# Tuning a minibinder against methyltransferase-like protein 27

The target is methyltransferase-like protein 27 from Lymnaeoidea, possibly just one domain of it: MESIYSHLRKEHHKVPCSQETHIDLCIEDYNKPGNARKFEENARVMLYRAPMYCAKLLAEILSDTLKNVKILDVASGPGQVGSELYKVGFRNVHALDGSWAMLEACRQKKVYSDYLCCIIEEYGAVPVDDGFYDAVVTSGAVLEHHLPASSQSEFARITRPGGYCVISYSSDVTVTEYGKAWQAESKRLEEADIWKVHCKVVIPDYYKNLSGFVDIFKVL

The starting design is a 63-residue minibinder: SMIEYYENQVMDVAGDLDEEDRELILEILEEYMEEAEEKGASEEEIVDFTVRLHHAAMYILMF

Computed backbone of the complex, before any changes:
Amino acid sequence: MESIYSHLRKEHHKVPCSQETHIDLCIEDYNKPGNARKFEENARVMLYRAPMYCAKLLAEILSDTLKNVKILDVASGPGQVGSELYKVGFRNVHALDGSWAMLEACRQKKVYSDYLCCIIEEYGAVPVDDGFYDAVVTSGAVLEHHLPASSQSEFARITRPGGYCVISYSSDVTVTEYGKAWQAESKRLEEADIWKVHCKVVIPDYYKNLSGFVDIFKVL
Amino acid sequence: SMIEYYENQVMDVAGDLDEEDRELILEILEEYMEEAEEKGASEEEIVDFTVRLHHAAMYILMF
């Protein structure tokens, strides 16, 4: 059976066009039954620790009564962040993902209180009112063709003033054109007094053999 | 070098793929590197592609 990547090889593409064609095919795979289980097993094997760091850092920043804190888990996948948030005491977490199959896996974990099926497009709006959440968390989706850099302004908009945005990504993103655009938007929002850096944490083991970051912004 | 560093990340993940997917990823990398040399691509351009290929290989590994 021919893999999706053998199709890409048949096309001669300019740098970096082959990855773009591949991304469209990979998005289709998210909707297949069983992909959530494969993701969870492989995340465990690869020692994917970023969700744990996001949850623990957020819990340390916030005061008592974690179960009343309203959180959006953006690009939740099958719910690793939601599971870690639940472990540390959060009980009012919503999952947002573009894949119904991923959100069904989130529902089966029984760690979320609501679900939004939404693809966040460049300069697109999330269907949530200003300041609705106390915090927004995302891990593992700061990647080209997943979250556009402009989604950060929506994270800030839907988070109440004085609330937090917790964003985790692998360190190698920062050397890409996408990663530079992501960081430029973070800085633009800071310079516009929309949010400010609360802290930036280095994760030496984001995955096995791959470091990463957790950036925490306080919405103003 | 930065190019060698990020090539090694692709090679590491490719080693964890099944043979068909590993061959595909490594062929894409090899063909790109030959084209980039012929066209005089900058180090920044080569690093950008190599990291993006690494992320695609990670995606295949995860699903």
């Amino acid at each position: 059976m021919e893999s999706i990547y053998s199709h890409l090889r048949k096309e001669h593409h300019k740098v970096p066009c082959s990855q773009e064609t591949h991304i469209d095919l990979c998005i289709e795979d998210y909707n297949k039954p069983g992909n959530a289980r494969k993701f969870e097993e492989n995340a465990r094997v690869m020692l994917y620790r970023a969700p744990m760091y996001c949850a623990k850092l957020l819990a340390e920043i916030l005061s008592d009564t974690l179960k009343n804190v309203k959180i959006l888990d953006v690009a939740s996948g099958p719910g690793q962040v939601g599971s870690e948030l639940y472990k540390v005491g959060f009980r009012n977490v919503h999952a947002l993902d573009g894949s119904w199959a991923m959100l069904e896996a989130c529902r089966q974990k029984k760690v979320y209180s609501d679900y939004l099926c939404c693809i966040i497009e460049e300069y697109g709006a999330v269907p949530v009112d200003d300041g609705f959440y106390d915090a927004v968390v995302t891990s593992g989706a700061v990647l080209e063709h997943h979250l556009p850099a402009s989604s950060q302004s929506e994270f800030a908009r839907i988070t109440r003033p004085g609330g937090y945005c917790v964003i985790s990504y692998s360190s190698d993103v920062t050397v890409t054109e996408y990663g530079k655009a992501w960081q430029a938007e973070s800085k633009r929002l800071e310079e516009a007094d929309i949010w400010k850096v609360h802290c930036k944490v280095v994760i030496p083991d984001y995955y096995k053999n791959l470091s990463g970051f957790v950036d925490i912004f306080k919405v103003l | 070098s930065m190019i060698e560093y990020y090539e090694n990340q692709v090679m590491d993940v490719a080693g964890d793929l099944d043979e068909e997917d590993r061959e595909l990823i490594l062929e894409i990398l090899e063909e790109y590197m030959e084209e980039a040399e012929e066209k005089g691509a900058s180090e920044e351009e080569i690093v950008d592609f190599t990291v993006r290929l690494h992320h695609a290989a990670m995606y295949i590994l995860m699903f």

The binder initially docks mostly through its third helix, which meets hydrophobic target residues such as F39, M46 and L143 and acidic ones such as E144 and D172. Each candidate mutates the working design, the best binder so far, and is judged against it. Every structure and binding effect here comes from computation, not experiment.

## V13F

Q: True or false: with V13F, predicted binding falls below that of the starting design.

A: False; it improves. V13, in helix 1, has no steady target contact, and phenylalanine only grazes target M46. The binder also shifts, letting its D16 form a salt bridge with target K208, so the gain may be indirect. V13F is kept.

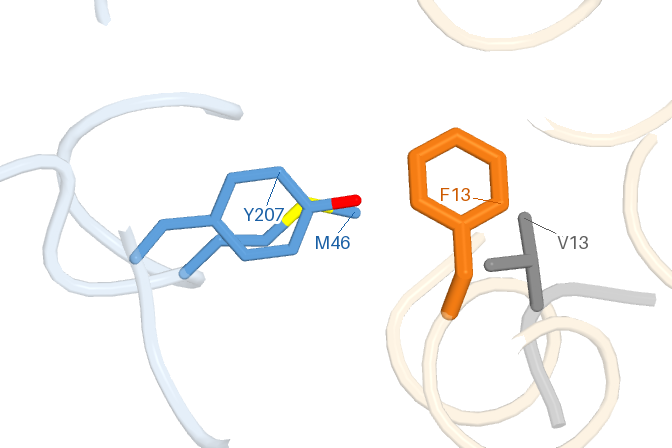
V13F near target M46 and Y207, with the old side chain gray, the new one orange and target residues blue. These views use one predicted model apiece and draw its polar contacts as dashes; the description keeps to bonds found in a majority of the models.

## D48N+F63G

Q: Would the D48N+F63G variant bind better or worse than the working design?

A: Better, the model predicts. In helix 3, N48 stays loosely beside target T176 and E177, where dropping a negative charge may ease repulsion. At the C-terminus, glycine gives up the ring that rested on target F39. The pose shifts, bringing binder F13 against target Y207. Both mutations carry forward, their separate effects unresolved here.

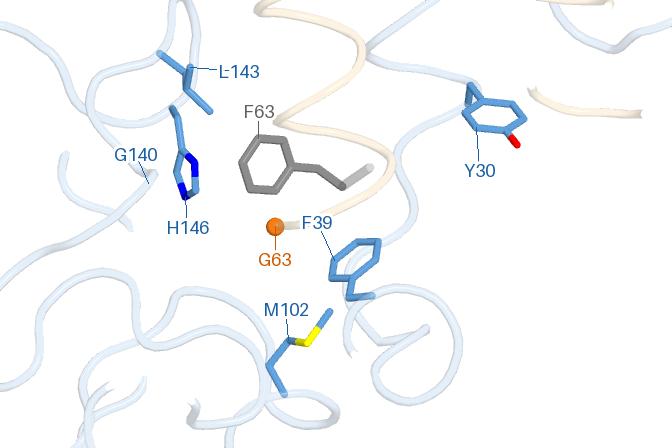
F63G with target Y30, F39, G140, L143 and H146.

## M58I

Q: Would the binder bind better or worse after M58I?

A: Worse, by prediction. M58, in helix 3, touches both L143 and Y207 of the target, while isoleucine retains only Y207. A shorter, branched side chain probably cannot span the gap. M58 stays.

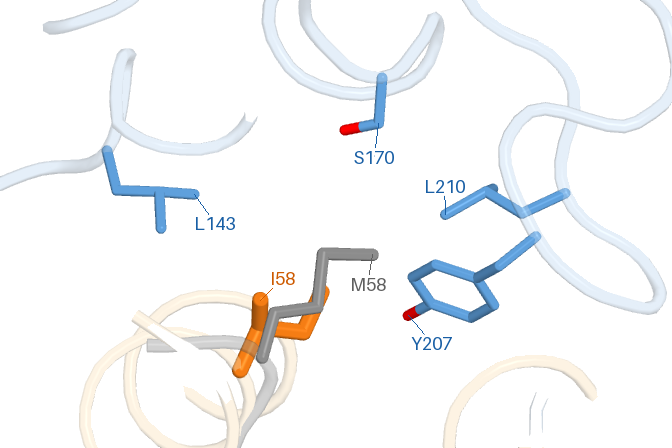
M58I with target L143, S170, Y207 and L210.

## F13Y+E27D

Q: True or false: F13Y+E27D weakens predicted binding.

A: True, and severely; no reliable pose emerges. F13 lies against target M46 and Y207, and E27 in helix 2 pairs with target R9. The added hydroxyl may suit that greasy spot poorly, or aspartate may be too short for the salt bridge. Neither is kept.

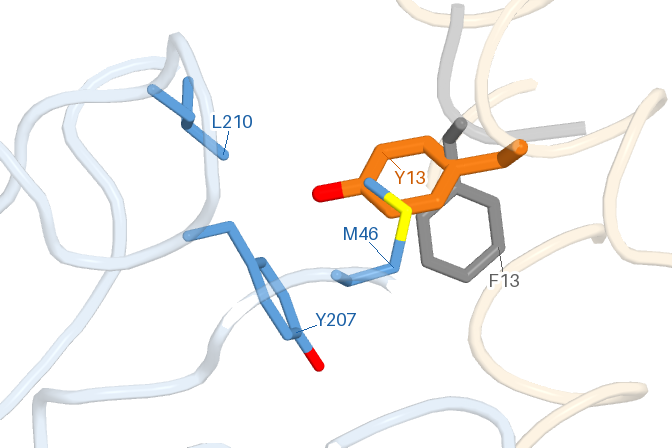
F13Y with target M46, Y207 and L210.

## G63F

Q: Would the G63F variant bind better or worse than the working design?

A: Better, as computed. Where glycine only brushed the target, the restored ring nestles against target Y48, G140 and L143, and its backbone hydrogen-bonds to target H146. Filling this hollow probably helps. G63F is kept, leaving D48N as the only difference from the V13F candidate, so D48N earns credit too.

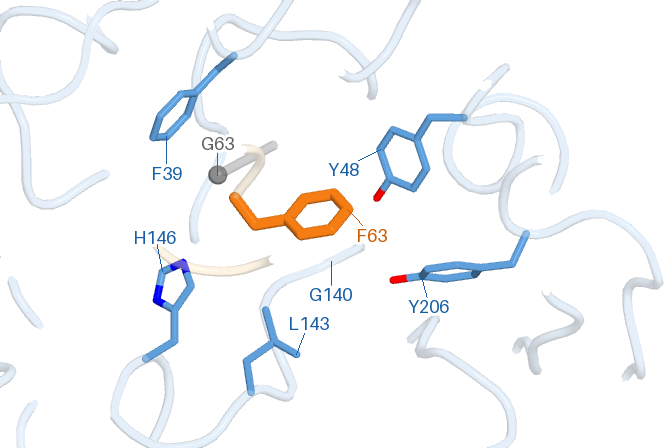
G63F with target Y48, G140, L143, H146 and Y206.

## Q9R+M62F

Q: Would the binder bind better or worse after Q9R+M62F?

A: Far worse, the prediction says. In helix 1, Q9 hydrogen-bonds to the backbone of target N209; arginine instead leans on target L210. At the end of helix 3, F62 keeps methionine's contacts with target N42, A43 and M46 and adds F39. Binder F63, however, loses target Y48 and its bond to H146, perhaps crowded by the new ring. Both mutations are dropped.

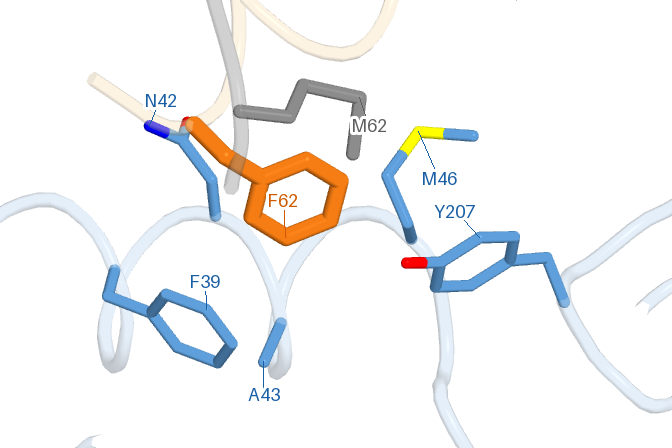
M62F with target F39, N42, A43 and M46, the old binder overlaid on the new pose.

## H54Y

Q: True or false: H54Y lowers predicted affinity.

A: True, by a wide margin, and the model cannot place the binder with confidence. H54, in helix 3, hydrogen-bonds to target Y207. Tyrosine is likely too long to reproduce that geometry. H54 stays.

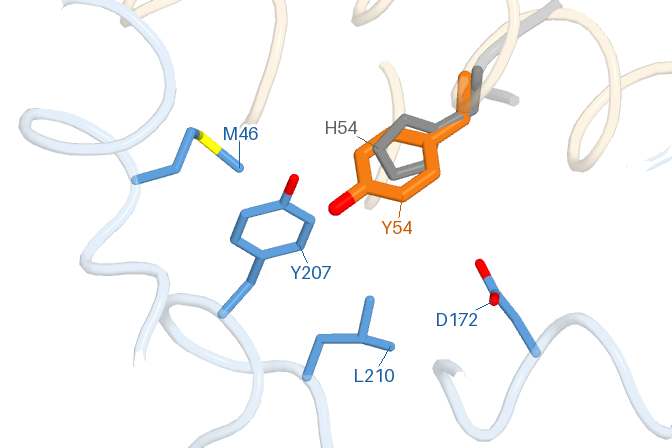
H54Y with target M46, D172, Y207 and L210.

## D16Y+L61F

Q: Would the D16Y+L61F variant bind better or worse than the working design?

A: Worse, according to the model. In helix 1, uncharged Y16 still touches target M46 but gives up V45 and the K208 salt bridge, a plausible cost. In helix 3, F61 keeps leucine's backbone bond to target N42 but trades target Y30 for N42, V45 and M46 as the pose shifts. The pair is discarded.

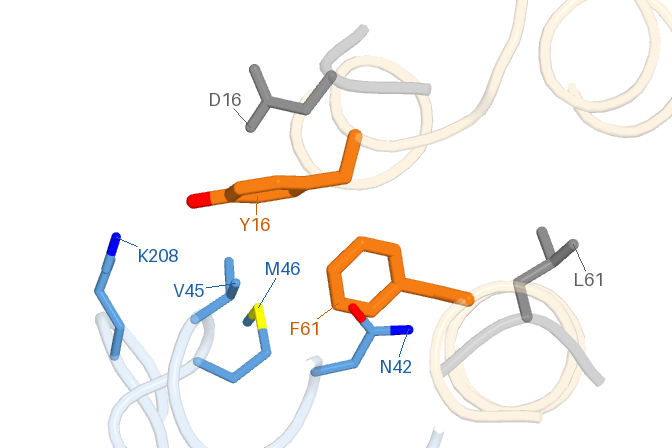
L61F and D16Y with target N42, V45, M46 and K208, the old binder overlaid on the new pose.

## V51K+H55I

Q: Would the binder bind better or worse after V51K+H55I?

A: Much worse in the prediction, with no trustworthy pose. In helix 3, V51 sits against target V175 and T176, while H55 touches target L143 and hydrogen-bonds to D172. Lysine brings charge to a largely nonpolar contact, and isoleucine cannot make that bond. Either could be responsible, and neither is kept.

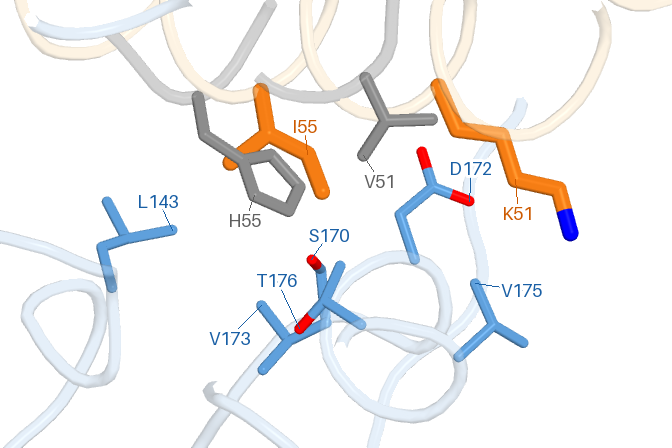
H55I and V51K with target L143, D172, V173, V175 and T176.

## V10L+L61F

Q: True or false: V10L+L61F leaves predicted binding weaker than the working design's.

A: False; it is stronger. Position 10, in helix 1, has no steady target contact before or after. F61 preserves leucine's contact with target Y30 and its backbone bond to N42. Elsewhere, binder E31 gains a salt bridge with target R9. The mutated residues' contacts don't explain the gain, but it casts suspicion on D16Y in the earlier pairing. Both mutations are kept.

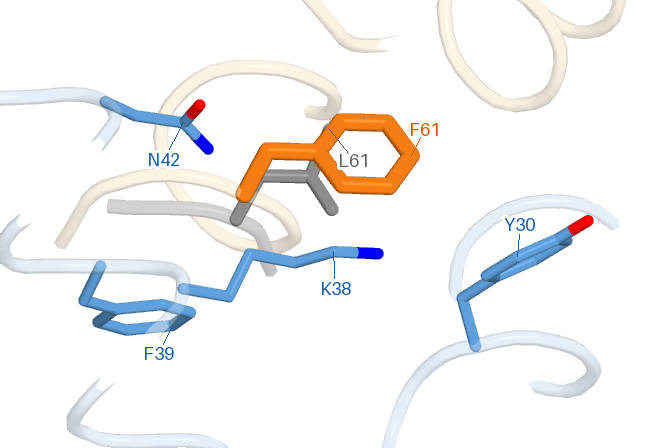
L61F with target Y30, K38, F39 and N42.

## D16E+I25V

Q: Would the D16E+I25V variant bind better or worse than the working design?

A: Far worse, as modelled, and its placement is uncertain. D16 touches target V45 and M46 and pairs with K208; glutamate has the same charge but more length. I25, in helix 2, only skims target C26. The cause is unclear, and both mutations are dropped.

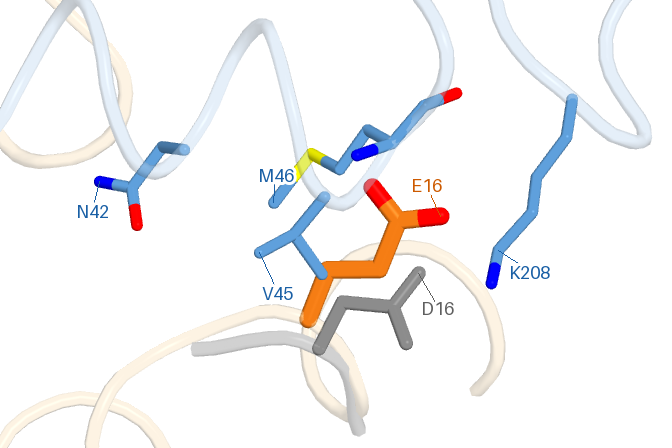
D16E with target N42, V45, M46 and K208, the variant overlaid on the earlier design's pose.

## M11L+I25V

Q: Would the binder bind better or worse after M11L+I25V?

A: Much worse by computation, again without a dependable pose. M11, in helix 1, has no steady target contact, and I25 has very little. As the shared mutation, I25V is suspect, perhaps because a smaller side chain loosens the binder's own fold, but it is never tested alone. Neither is kept.

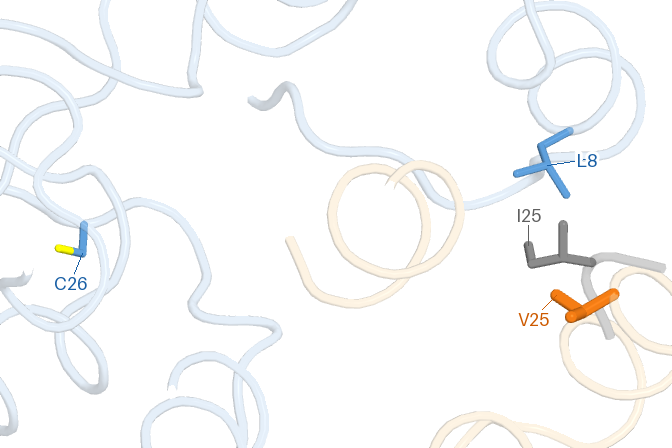
I25V with target L8 and C26.

## D16E+Y59D

Q: True or false: D16E+Y59D reduces predicted affinity.

A: True, sharply. E16 retains aspartate's contacts, including the salt bridge to target K208. In helix 3, Y59 rests against target H145 and H146; aspartate loses H145 and hydrogen-bonds to target Y5 and H146. The pose shifts, breaking binder E31's bridge to target R9. The pair is rejected.

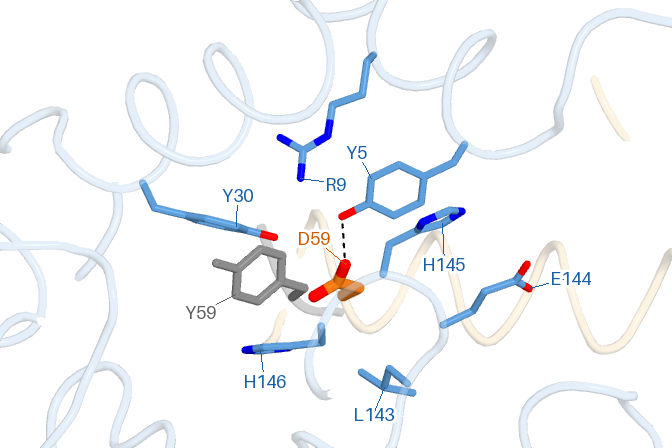
Y59D with target Y5, R9, H145 and H146.

## Y59D

Q: Would the Y59D variant bind better or worse than the working design?

A: Far worse, the model predicts, so Y59D needs no help from D16E to do the damage. The same side-chain hydrogen bonds form, and the same salt bridge breaks. Those bonds apparently cannot replace a broad ring against the target's histidines, and a charge near target E144 may add to the cost. Y59 stays.

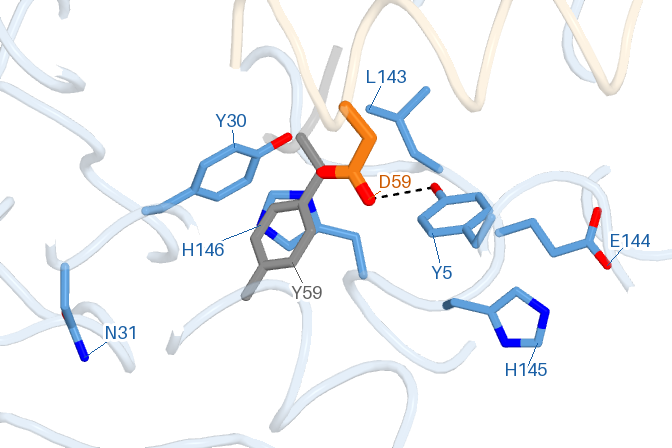
Y59D with target Y5, L143, E144, H145 and H146.

## E27Q

Q: Would the binder bind better or worse after E27Q?

A: Neither; predicted binding is about the same. By now E27 has no steady target contact, and glutamine just grazes target H13. A few contacts vanish elsewhere, including binder E31's bridge to target R9, so that bridge seems dispensable. The working design is unchanged.

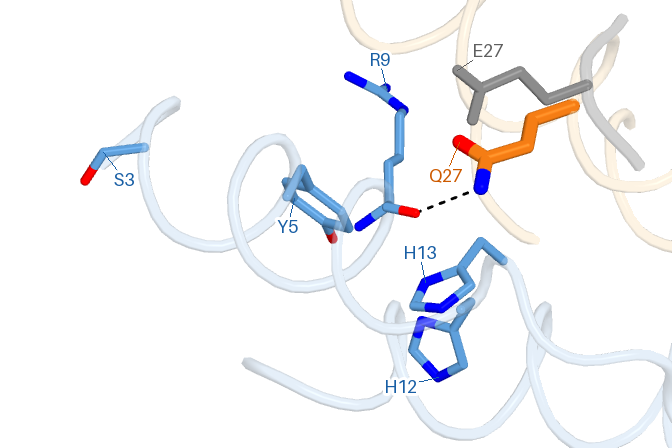
E27Q with target R9, H12 and H13.

## The final design

The best design carries V10L+V13F+D48N+L61F. Its modelled interface is confident, and it is predicted to bind far better than the start.

Its sequence is: SMIEYYENQLMDFAGDLDEEDRELILEILEEYMEEAEEKGASEEEIVNFTVRLHHAAMYIFMF

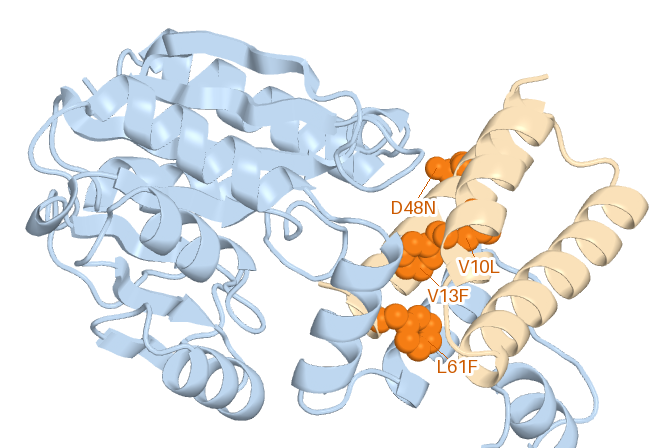
The final complex, with the target pale blue, the binder pale orange and side chains that differ from the start as orange spheres.

## What this target wants

The predictions favor an interface built on binder helix 3 and the C-terminus. Single mutations support compact H54 bonding to target Y207, flexible M58 reaching target L143 and Y207, aromatic Y59 against target H145 and H146, and bulky F63 beside target Y48 and L143. They also favor F13 near target M46, and neutral asparagine over aspartate at binder position 48.

Paired mutations give weaker support for keeping the binder's small, nonpolar V51, hydrogen-bonding Q9 and H55, flexible M62 and an acid at position 16 facing target K208, and for adopting L10 with F61.

The predictions argue against branching at binder position 58, tyrosine at 54, aspartate at 59 and, more tentatively, trimming I25. New hydrogen bonds appear to be a poor trade for a well-seated ring.